# A nanobody against a helical site on Speckle-type POZ protein

An arginine stands on one helix of the target, its long, positively charged side chain close to the rings of a phenylalanine and a tyrosine. The target is a Speckle-type POZ protein from Strongyloides, identified by orthology to a human protein, and the sequence may represent a single domain. The binder is a nanobody (VHH) of 117 residues.

Target sequence: MVNFLYTRRSPRMDEMAIEMLKIAEKYKLEELKLIATKSLLSSLNVENACEYLEKSEMYSAKVLKEFVIRYIYLNAKEVVKSEKWSRIVTLYPLLLARIFNVAVDID

Starting nanobody: QVQLAESGGGLVQPGGSLRLSCSASGGTDFIIEMGWYRQAPGKQRELVASIFNNENGNTNYADSVKGRFTISRDNVEKRVYLEMNNLKPEDTAVYYCNAYTLEGDYWGQGTQVTVSS

Predicted structure:
């Protein structure tokens, strides 16, 4: 087994997981959606969190969305500095509201 | 599905140190985040520290423990550790291991930490 490959990800692996998520939603393949979700969560970081949040909304990935919202709340200081944060504020105000709901423990 | 076992609690003097350990077994492939919460008598359970099961291993700490407590994990054995240094009486609480998973939250039974002179 190659432990080196196991600890690294490339942008192409993330793109494959996003495309897998899209395909899973198109054909209603819930197990594939969970596989894609697991892959994206393993690579989740402050730089890609806003993109992953958007993709979770676009492809109805409710499990992915839940975990990314929590990640953003817990890492908000860094995530709000990312280039794509303004995109969330502008295009997805209801998702922004949901992040605040997590912060005040309304859910 | 996920079973959590804590250890390492006890009685310690102010300024002392303890190390908590939590092991996860069962359906551990779906664990996204592990961490420690604590609950003092008459108070709500609060987050102490957590660590994400992502490549970066992002950590989060309550302000009250930052700089004194360190969370770490052993990815091979699915364990998390909480190193607690410079303990204060206000750290006295039951400490609970938590696993946040794709299938829901799982909690340990809790381990008592008492900081008293």
């Amino acid at each position: 087994m190659v432990n080196f490959l196991y600890t690294r990800r490339s942008p192409r692996m993330d793109e494959m997981a996003i495309e897998m998520l899209k395909i899973a939603e198109k054909y209603k393949l819930e197990e594939l959606k969970l596989i894609a979700t697991k892959s994206l969560l393993s690579s989740l970081n402050v730089e890609n969190a806003c993109e992953y949040l958007e993709k979770s909304e676009m492809y109805s990935a409710k499990v992915l969305k839940e975990f990314v919202i929590r990640y953003i709340y817990l890492n908000a200081k860094e995530v709000v500095k990312s280039e794509k944060w303004s995109r969330i504020v502008t295009l997805y105000p209801l998702l922004l509201a949901r992040i605040f709901n997590v912060a005040v423990d309304i859910d | 599905q996920v079973q959590l076992a804590e250890s390492g609690g006890g009685l310690v003097q102010p300024g002392g140190s303890l190390r908590l350990s939590c092991s996860a077994s069962g359906g551990t492939d779906f664990i996204i985040e592990m961490g420690w919460y604590r609950q003092a008598p008459g108070k709500q359970r609060e987050l102490v520290a957590s660590i994400f099961n992502n490549e970066n291993g992002n950590t989060n700490y309550a302000d009250s423990v930052k700089g004194r407590f360190t969370i770490s994990r052993d990815n091979v054995e699915k364990r998390v550790y909480l190193e607690m240094n410079n303990l204060k009486p206000e750290d006295t609480a039951v400490y609970y291991c938590n696993a946040y998973t794709l299938e829901g939250d799982y909690w340990g039974q809790g381990t008592q930490v008492t900081v008293s002179s």

Structures and changes in binding are all computed, not measured in the laboratory. Numbering is sequential along each chain and follows no antibody scheme. Each trial mutates the incumbent, the best design so far, and its mutations are carried forward only if predicted binding improves.

## 1. E55R

The E55R mutant shows diminished predicted binding. The mutation reverses a charge in the binder's CDR2 loop. Neither the starting design nor the mutant can be placed reliably on the target, so no contacts are available to explain the difference.

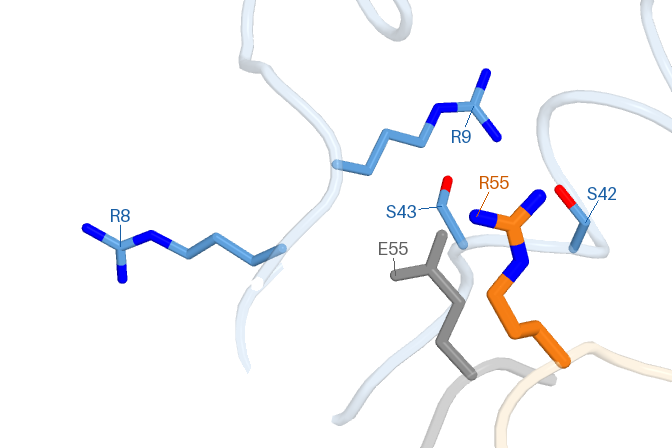
E55R, with the old side chain in gray, the new one in orange, and target residues Arg8, Arg9, Ser42 and Ser43 in blue. Only one of the repeated predictions is pictured each time, with dashes for its possible hydrogen bonds; a bond that most other predictions lack is treated as absent in the text.

## 2. Y100H

In the prediction, Y100H leaves the nanobody far better at binding the target. A well-defined complex now emerges, in which His100 of CDR3 rests against the target's Phe67 and Arg70. Histidine keeps a flat ring but is smaller than tyrosine, and may fit more easily beside these two side chains. The mutant becomes the incumbent.

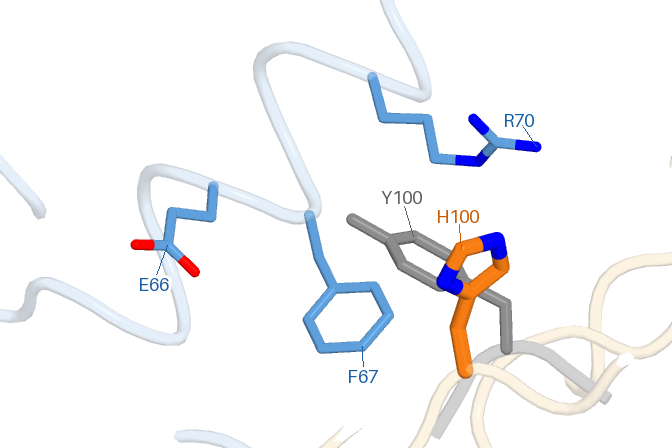
Y100H beside target residues Glu66, Phe67 and Arg70.

## 3. H100A+T101I

The predicted consequence of H100A+T101I is greatly weakened binding. In the incumbent, His100 lies against the target's Phe67 and Arg70, while Thr101 only grazes Phe67. The mutant has no dependable placement. Alanine is probably too short to replace the ring, although the bulk added by isoleucine could also contribute.

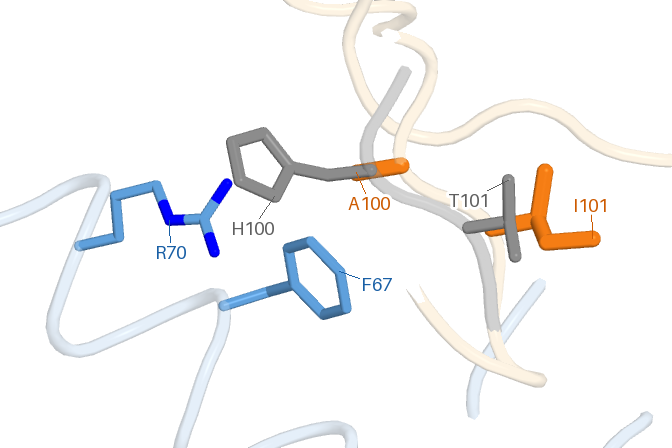
H100A+T101I with target residues Phe67 and Arg70.

## 4. D29E

D29E retains roughly the incumbent's predicted affinity. This CDR1 residue forms a hydrogen bond to the target's Lys38 through its backbone, both before and after the mutation. A main-chain bond plausibly tolerates one more methylene in the acidic side chain. With no clear gain, the binder keeps Asp29.

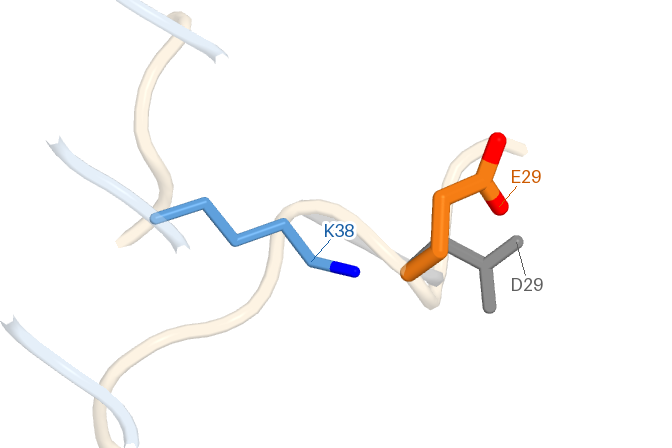
D29E next to the target's Lys38.

## 5. L102Y

With L102Y, the modelled association deteriorates sharply. Leu102 of CDR3 leans on the target's Lys38, and tyrosine extends that contact to Leu41 and Val63. However, the backbone hydrogen bond from the binder's Asp29 to Lys38 disappears. The larger ring may disturb the arrangement around the lysine, at a cost that the added contacts do not repay.

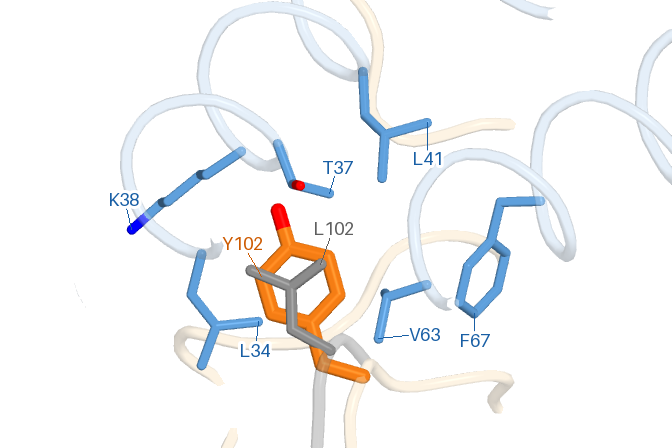
L102Y among target residues Leu34, Thr37, Lys38, Leu41, Val63 and Phe67.

## 6. N54R

The computed effect of N54R is a large reduction in target engagement. Asn54 of CDR2 sits against the target's Ser42 and hydrogen-bonds to the backbone of Leu44, whereas the mutant yields no reliable complex. A short amide suits such a close approach to the main chain, and arginine is probably too long to reproduce it.

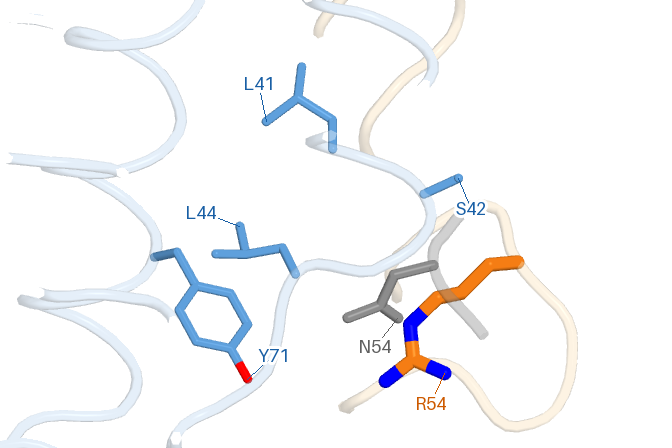
N54R laid onto the earlier design's pose, with target residues Leu41, Ser42, Leu44 and Tyr71.

## 7. E55R+H100F

The E55R+H100F mutant has greatly diminished predicted binding. In the incumbent, Glu55 touches the target's Ser42 and Ser43 and shares a main-chain hydrogen bond with Ser42, while His100 meets the target's Phe67 and Arg70.

The mutant sits differently: its Arg55 backbone bonds to the target's Glu66, and its Phe100 lies against the target's Lys38. The new contacts belong to a rearranged complex, for which neither mutation can be blamed alone.

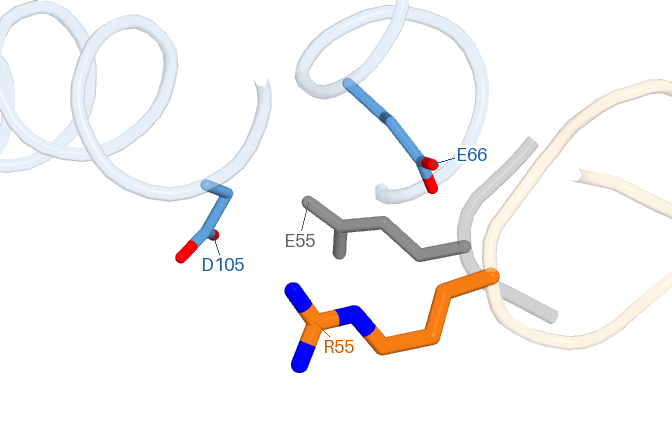
E55R with the old binder laid onto the new pose, near target residues Glu66 and Asp105.

## 8. E33K+F52Q

As modelled, E33K+F52Q leaves the nanobody far worse at binding. Glu33 of CDR1 lies against the target's Arg70 and forms a salt bridge with it, and Phe52 of CDR2 contacts the target's Tyr71 and Leu74. The mutant cannot be positioned with confidence. Lysine would bring a positive charge toward the arginine, and glutamine would put a polar amide on a hydrophobic patch. Either could account for the loss.

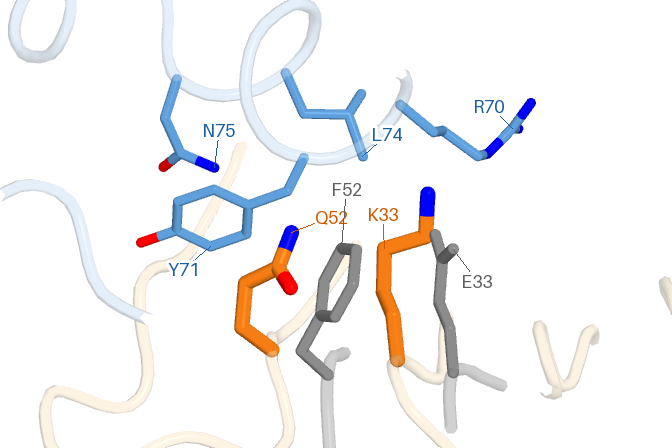
E33K+F52Q with target residues Arg70, Tyr71, Leu74 and Asn75.

## 9. E55K

The expected consequence of E55K is weakened binding. The binder's Lys55 keeps the main-chain hydrogen bond with the target's Ser42 but gives up glutamate's packing against Ser42 and Ser43. The backbone bond thus survives a reversal of charge. Whether the lost packing causes the decline is uncertain.

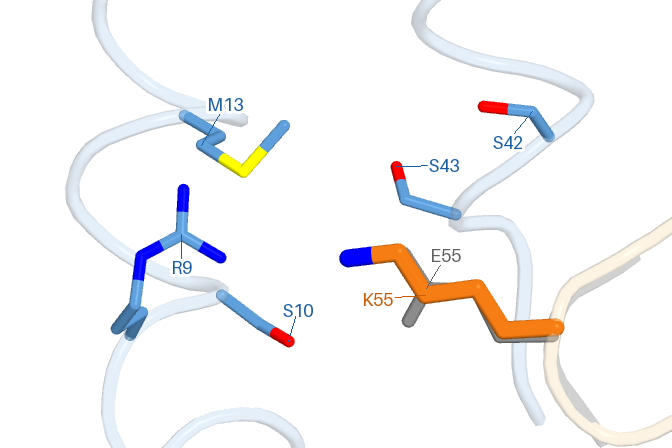
E55K near target residues Arg9, Ser10, Met13, Ser42 and Ser43.

## 10. E55Y

E55Y lowers predicted affinity relative to the incumbent. Tyrosine preserves the main-chain bond and the contacts with the target's Ser42 and Ser43, and also reaches Arg9. Elsewhere, the binder's Glu33 loses its packing against the target's Arg70. As with L102Y, a local gain in contact may be outweighed by a disturbance in another loop.

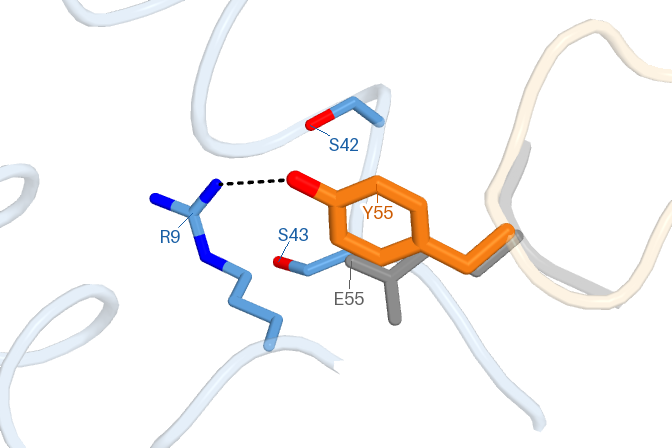
E55Y beside target residues Arg9, Ser42 and Ser43.

## 11. I32T

With I32T, the predicted association deteriorates. Ile32 of CDR1 spans the target's Leu41 and Phe67, but the smaller, more polar threonine reaches only Phe67. The binder's Leu102 gains a contact with that same ring, which apparently does not compensate. This hydrophobic pair seems to prefer a larger nonpolar partner at position 32.

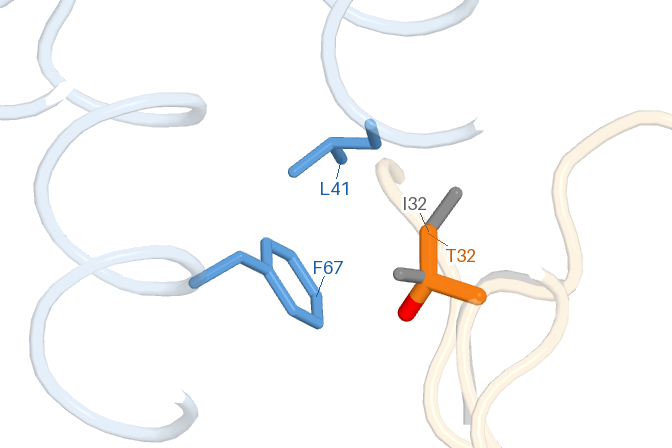
I32T with target residues Leu41 and Phe67.

## 12. F52L

The effect of F52L is a steep fall in computed target engagement. The binder's Phe52 rests on the target's Tyr71 and Leu74, and with leucine no convincing complex remains. Because leucine is also hydrophobic, this single mutation suggests that the patch needs the reach or the flat face of an aromatic ring.

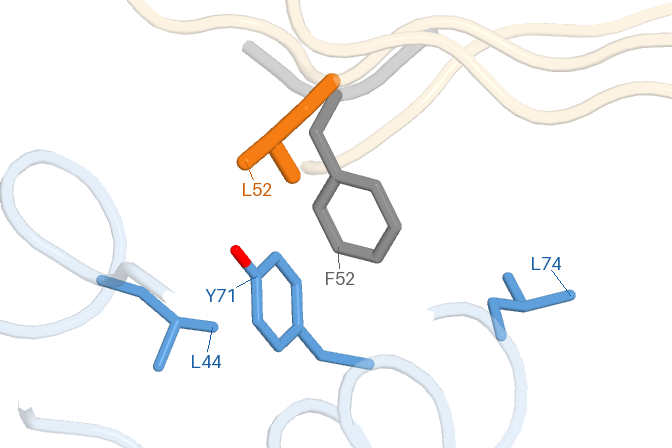
F52L laid onto the earlier design's pose, with target residues Leu44, Tyr71 and Leu74.

## 13. D29G+L102E

For the D29G+L102E mutant, predicted binding is greatly diminished. Both original residues engage the target's Lys38, Asp29 through its backbone and Leu102 by packing, and the mutant's position is uncertain. Glycine may loosen CDR1, while glutamate, though opposite in charge to lysine, may be a poor substitute for leucine's nonpolar surface. The two effects cannot be separated.

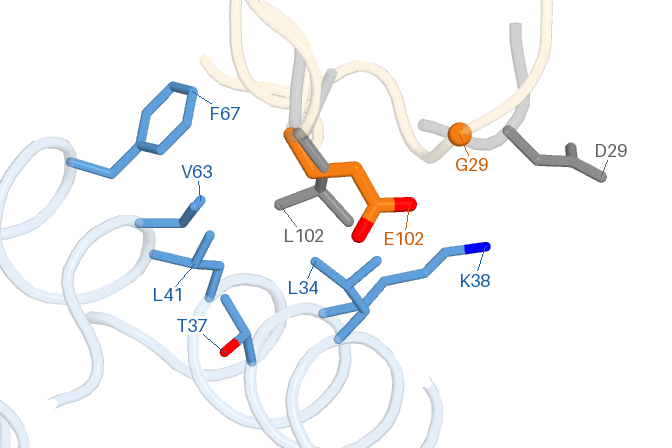
D29G+L102E laid onto the earlier design's pose, with target residues including Lys38, Leu41 and Phe67.

## 14. N58T

In the prediction, N58T leaves the nanobody better at binding. At this CDR2 position, asparagine and threonine both touch the target's Tyr71 and hydrogen-bond to it, so these contacts do not explain the gain. The branched threonine may hold its polar group in place with less freedom of movement. N58T joins Y100H in the incumbent.

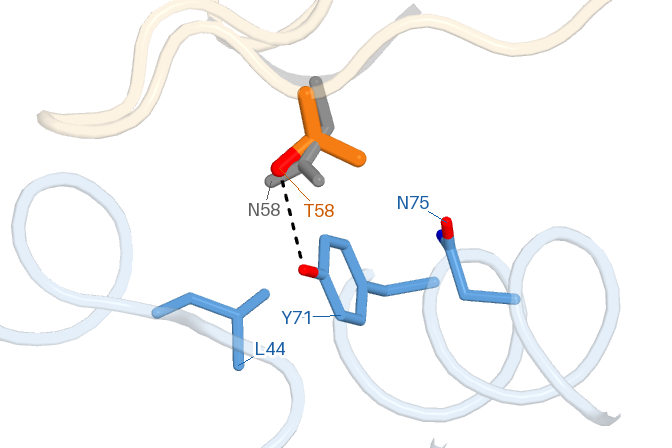
N58T near target residues Leu44, Tyr71 and Asn75.

## 15. N54I+E55W

The computed consequence of N54I+E55W is much weaker binding. In the incumbent, Asn54 contacts the target's Ser42 and bonds to the Leu44 backbone. Its neighbour Glu55 keeps the main-chain bond to Ser42 and lies against the target's Arg9, Ser42 and Ser43. The mutant has no trustworthy placement. Isoleucine cannot make a side-chain hydrogen bond, and tryptophan adds considerable bulk, so either or both may be responsible.

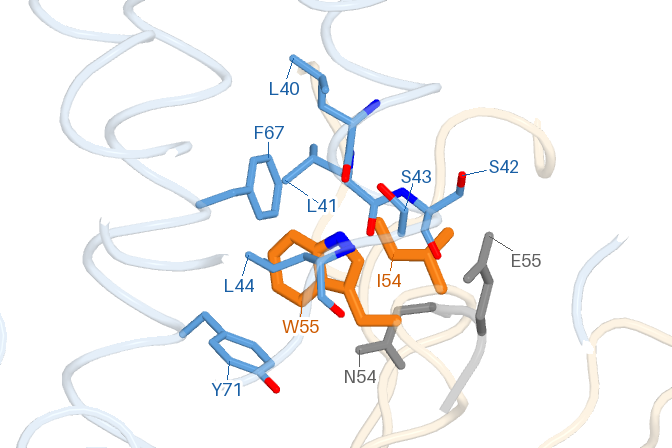
N54I+E55W laid onto the earlier design's pose, with target residues including Ser42, Ser43, Leu44 and Tyr71.

## 16. E55R+H100R

E55R+H100R improves predicted affinity over the incumbent. The binder's Arg55 keeps the main-chain bond with the target's Ser42 and the contact with Arg9, but no longer packs against the two serines. The binder's Arg100 lies against the target's Phe67 and Arg70, as histidine does. However, the hydrogen bond that His100 makes to Arg70 in the incumbent gives way to a close approach of like charges.

These contacts do not readily explain the gain. Arginine's long chain and flat guanidinium group may pack well enough to offset the repulsion, perhaps helped by the binder's acidic Glu33. E55R fares poorly in trials 1 and 7, but in different sequence backgrounds, so neither mutation earns sole credit here. Both are carried forward.

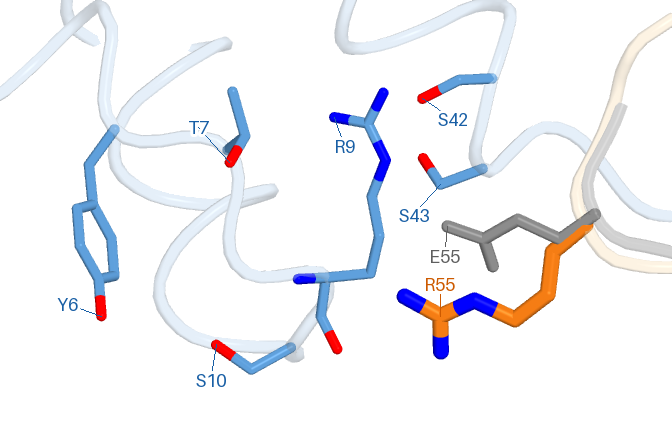
E55R among target residues Tyr6, Thr7, Arg9, Ser10, Ser42 and Ser43.

## 17. N56S

With N56S, the modelled association seems to hold. Asn56 of CDR2 only brushes the target's Asn45, and serine makes similarly faint contact with Leu44 and Asn45. The position appears peripheral to the interface, and the incumbent keeps Asn56.

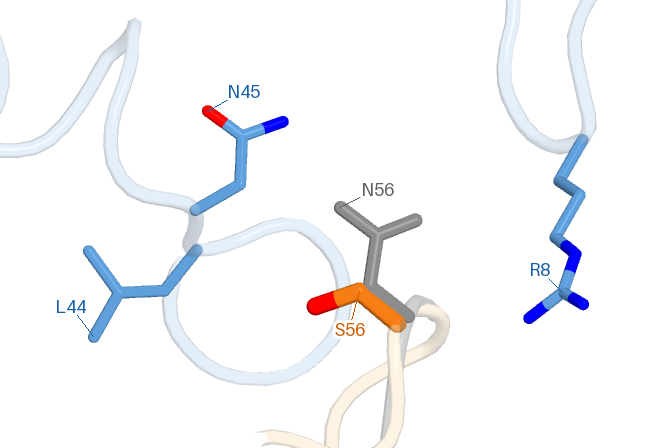
N56S near target residues Arg8, Leu44 and Asn45.

## 18. F52L+T59I

The predicted effect of F52L+T59I is greatly reduced target engagement. The incumbent's Phe52 lies on the target's Tyr71 and Leu74, whereas its Thr59 scarcely reaches the target's Asn75. The mutant again lacks a well-defined complex. Since F52L alone has this effect in trial 12, loss of the ring is the likelier cause, and T59I offers no rescue.

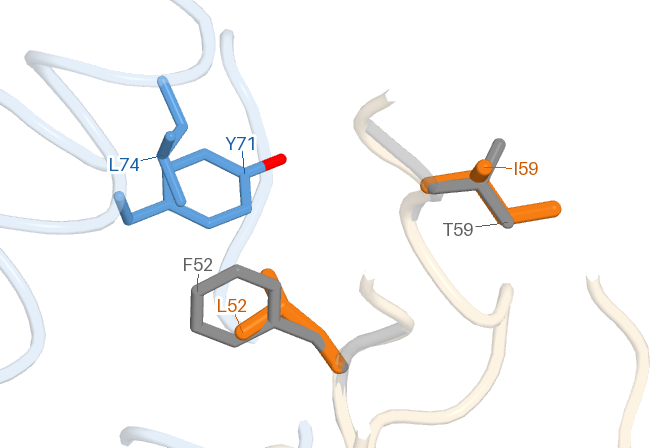
F52L+T59I laid onto the earlier design's pose, with target residues Tyr71 and Leu74.

## 19. N54K

The N54K mutant shows greatly diminished predicted binding. It removes the amide that sits against the target's Ser42 and bonds to the Leu44 backbone, and no reliable placement remains. Arginine gives the same result, as does isoleucine when paired with E55W. This suggests that the site depends on asparagine's compact shape and hydrogen-bonding geometry.

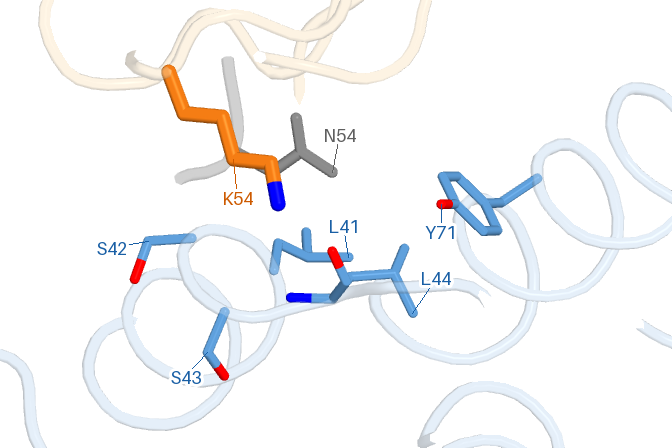
N54K laid onto the earlier design's pose, with target residues Leu41, Ser42, Ser43, Leu44 and Tyr71.

## The resulting design

The best design overall comes from trial 16. It differs from the start by E55R+N58T+Y100R and is predicted to bind far better, with a confidently modelled interface.

Final nanobody: QVQLAESGGGLVQPGGSLRLSCSASGGTDFIIEMGWYRQAPGKQRELVASIFNNRNGTTNYADSVKGRFTISRDNVEKRVYLEMNNLKPEDTAVYYCNARTLEGDYWGQGTQVTVSS

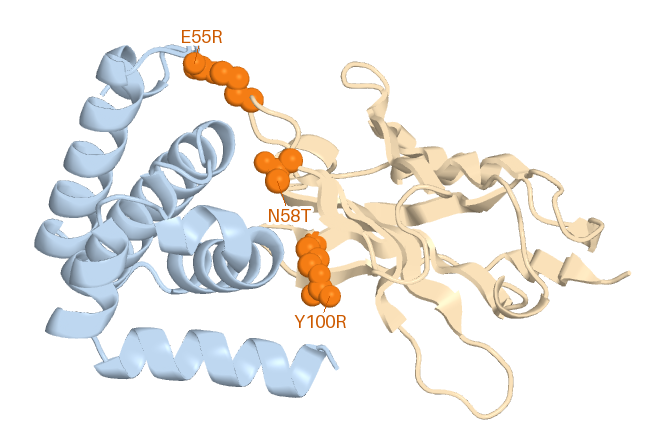
The whole final complex, with the target in pale blue, the binder in pale orange, and side chains that differ from the start as orange spheres.

## What the target wants from a binder

Around the target's Phe67 and Arg70, the predictions favor histidine or arginine at binder position 100, the latter tested only together with Arg55. Replacing tyrosine with histidine here gives the one large gain. The favored designs also keep the nonpolar Ile32 across the target's Leu41 and Phe67, and the acidic Glu33 in a salt bridge with its Arg70.

At the target's Tyr71 and Leu74, the predictions favor the binder's aromatic Phe52, with the small, polar Thr58 bonding to Tyr71. Near the target's Ser42 and Leu44 they favor the short amide of Asn54, and at its Lys38 the aliphatic Leu102.

Binder positions 29 and 55 form hydrogen bonds through their backbones. Position 29 accepts either acidic residue, while the side chain at 55 matters without following a simple rule. The framework also contributes, though no trial tests it: Tyr37 bonds to the target's Arg70, and Asn60 to the target's Leu74 backbone and Asn75.

The predictions disfavor removing the ring at binder position 52, placing a long basic side chain at 54, and using a smaller polar residue at 32. They also disfavor tyrosine at 55 or 102, where extra local contact comes with the loss of an interaction elsewhere.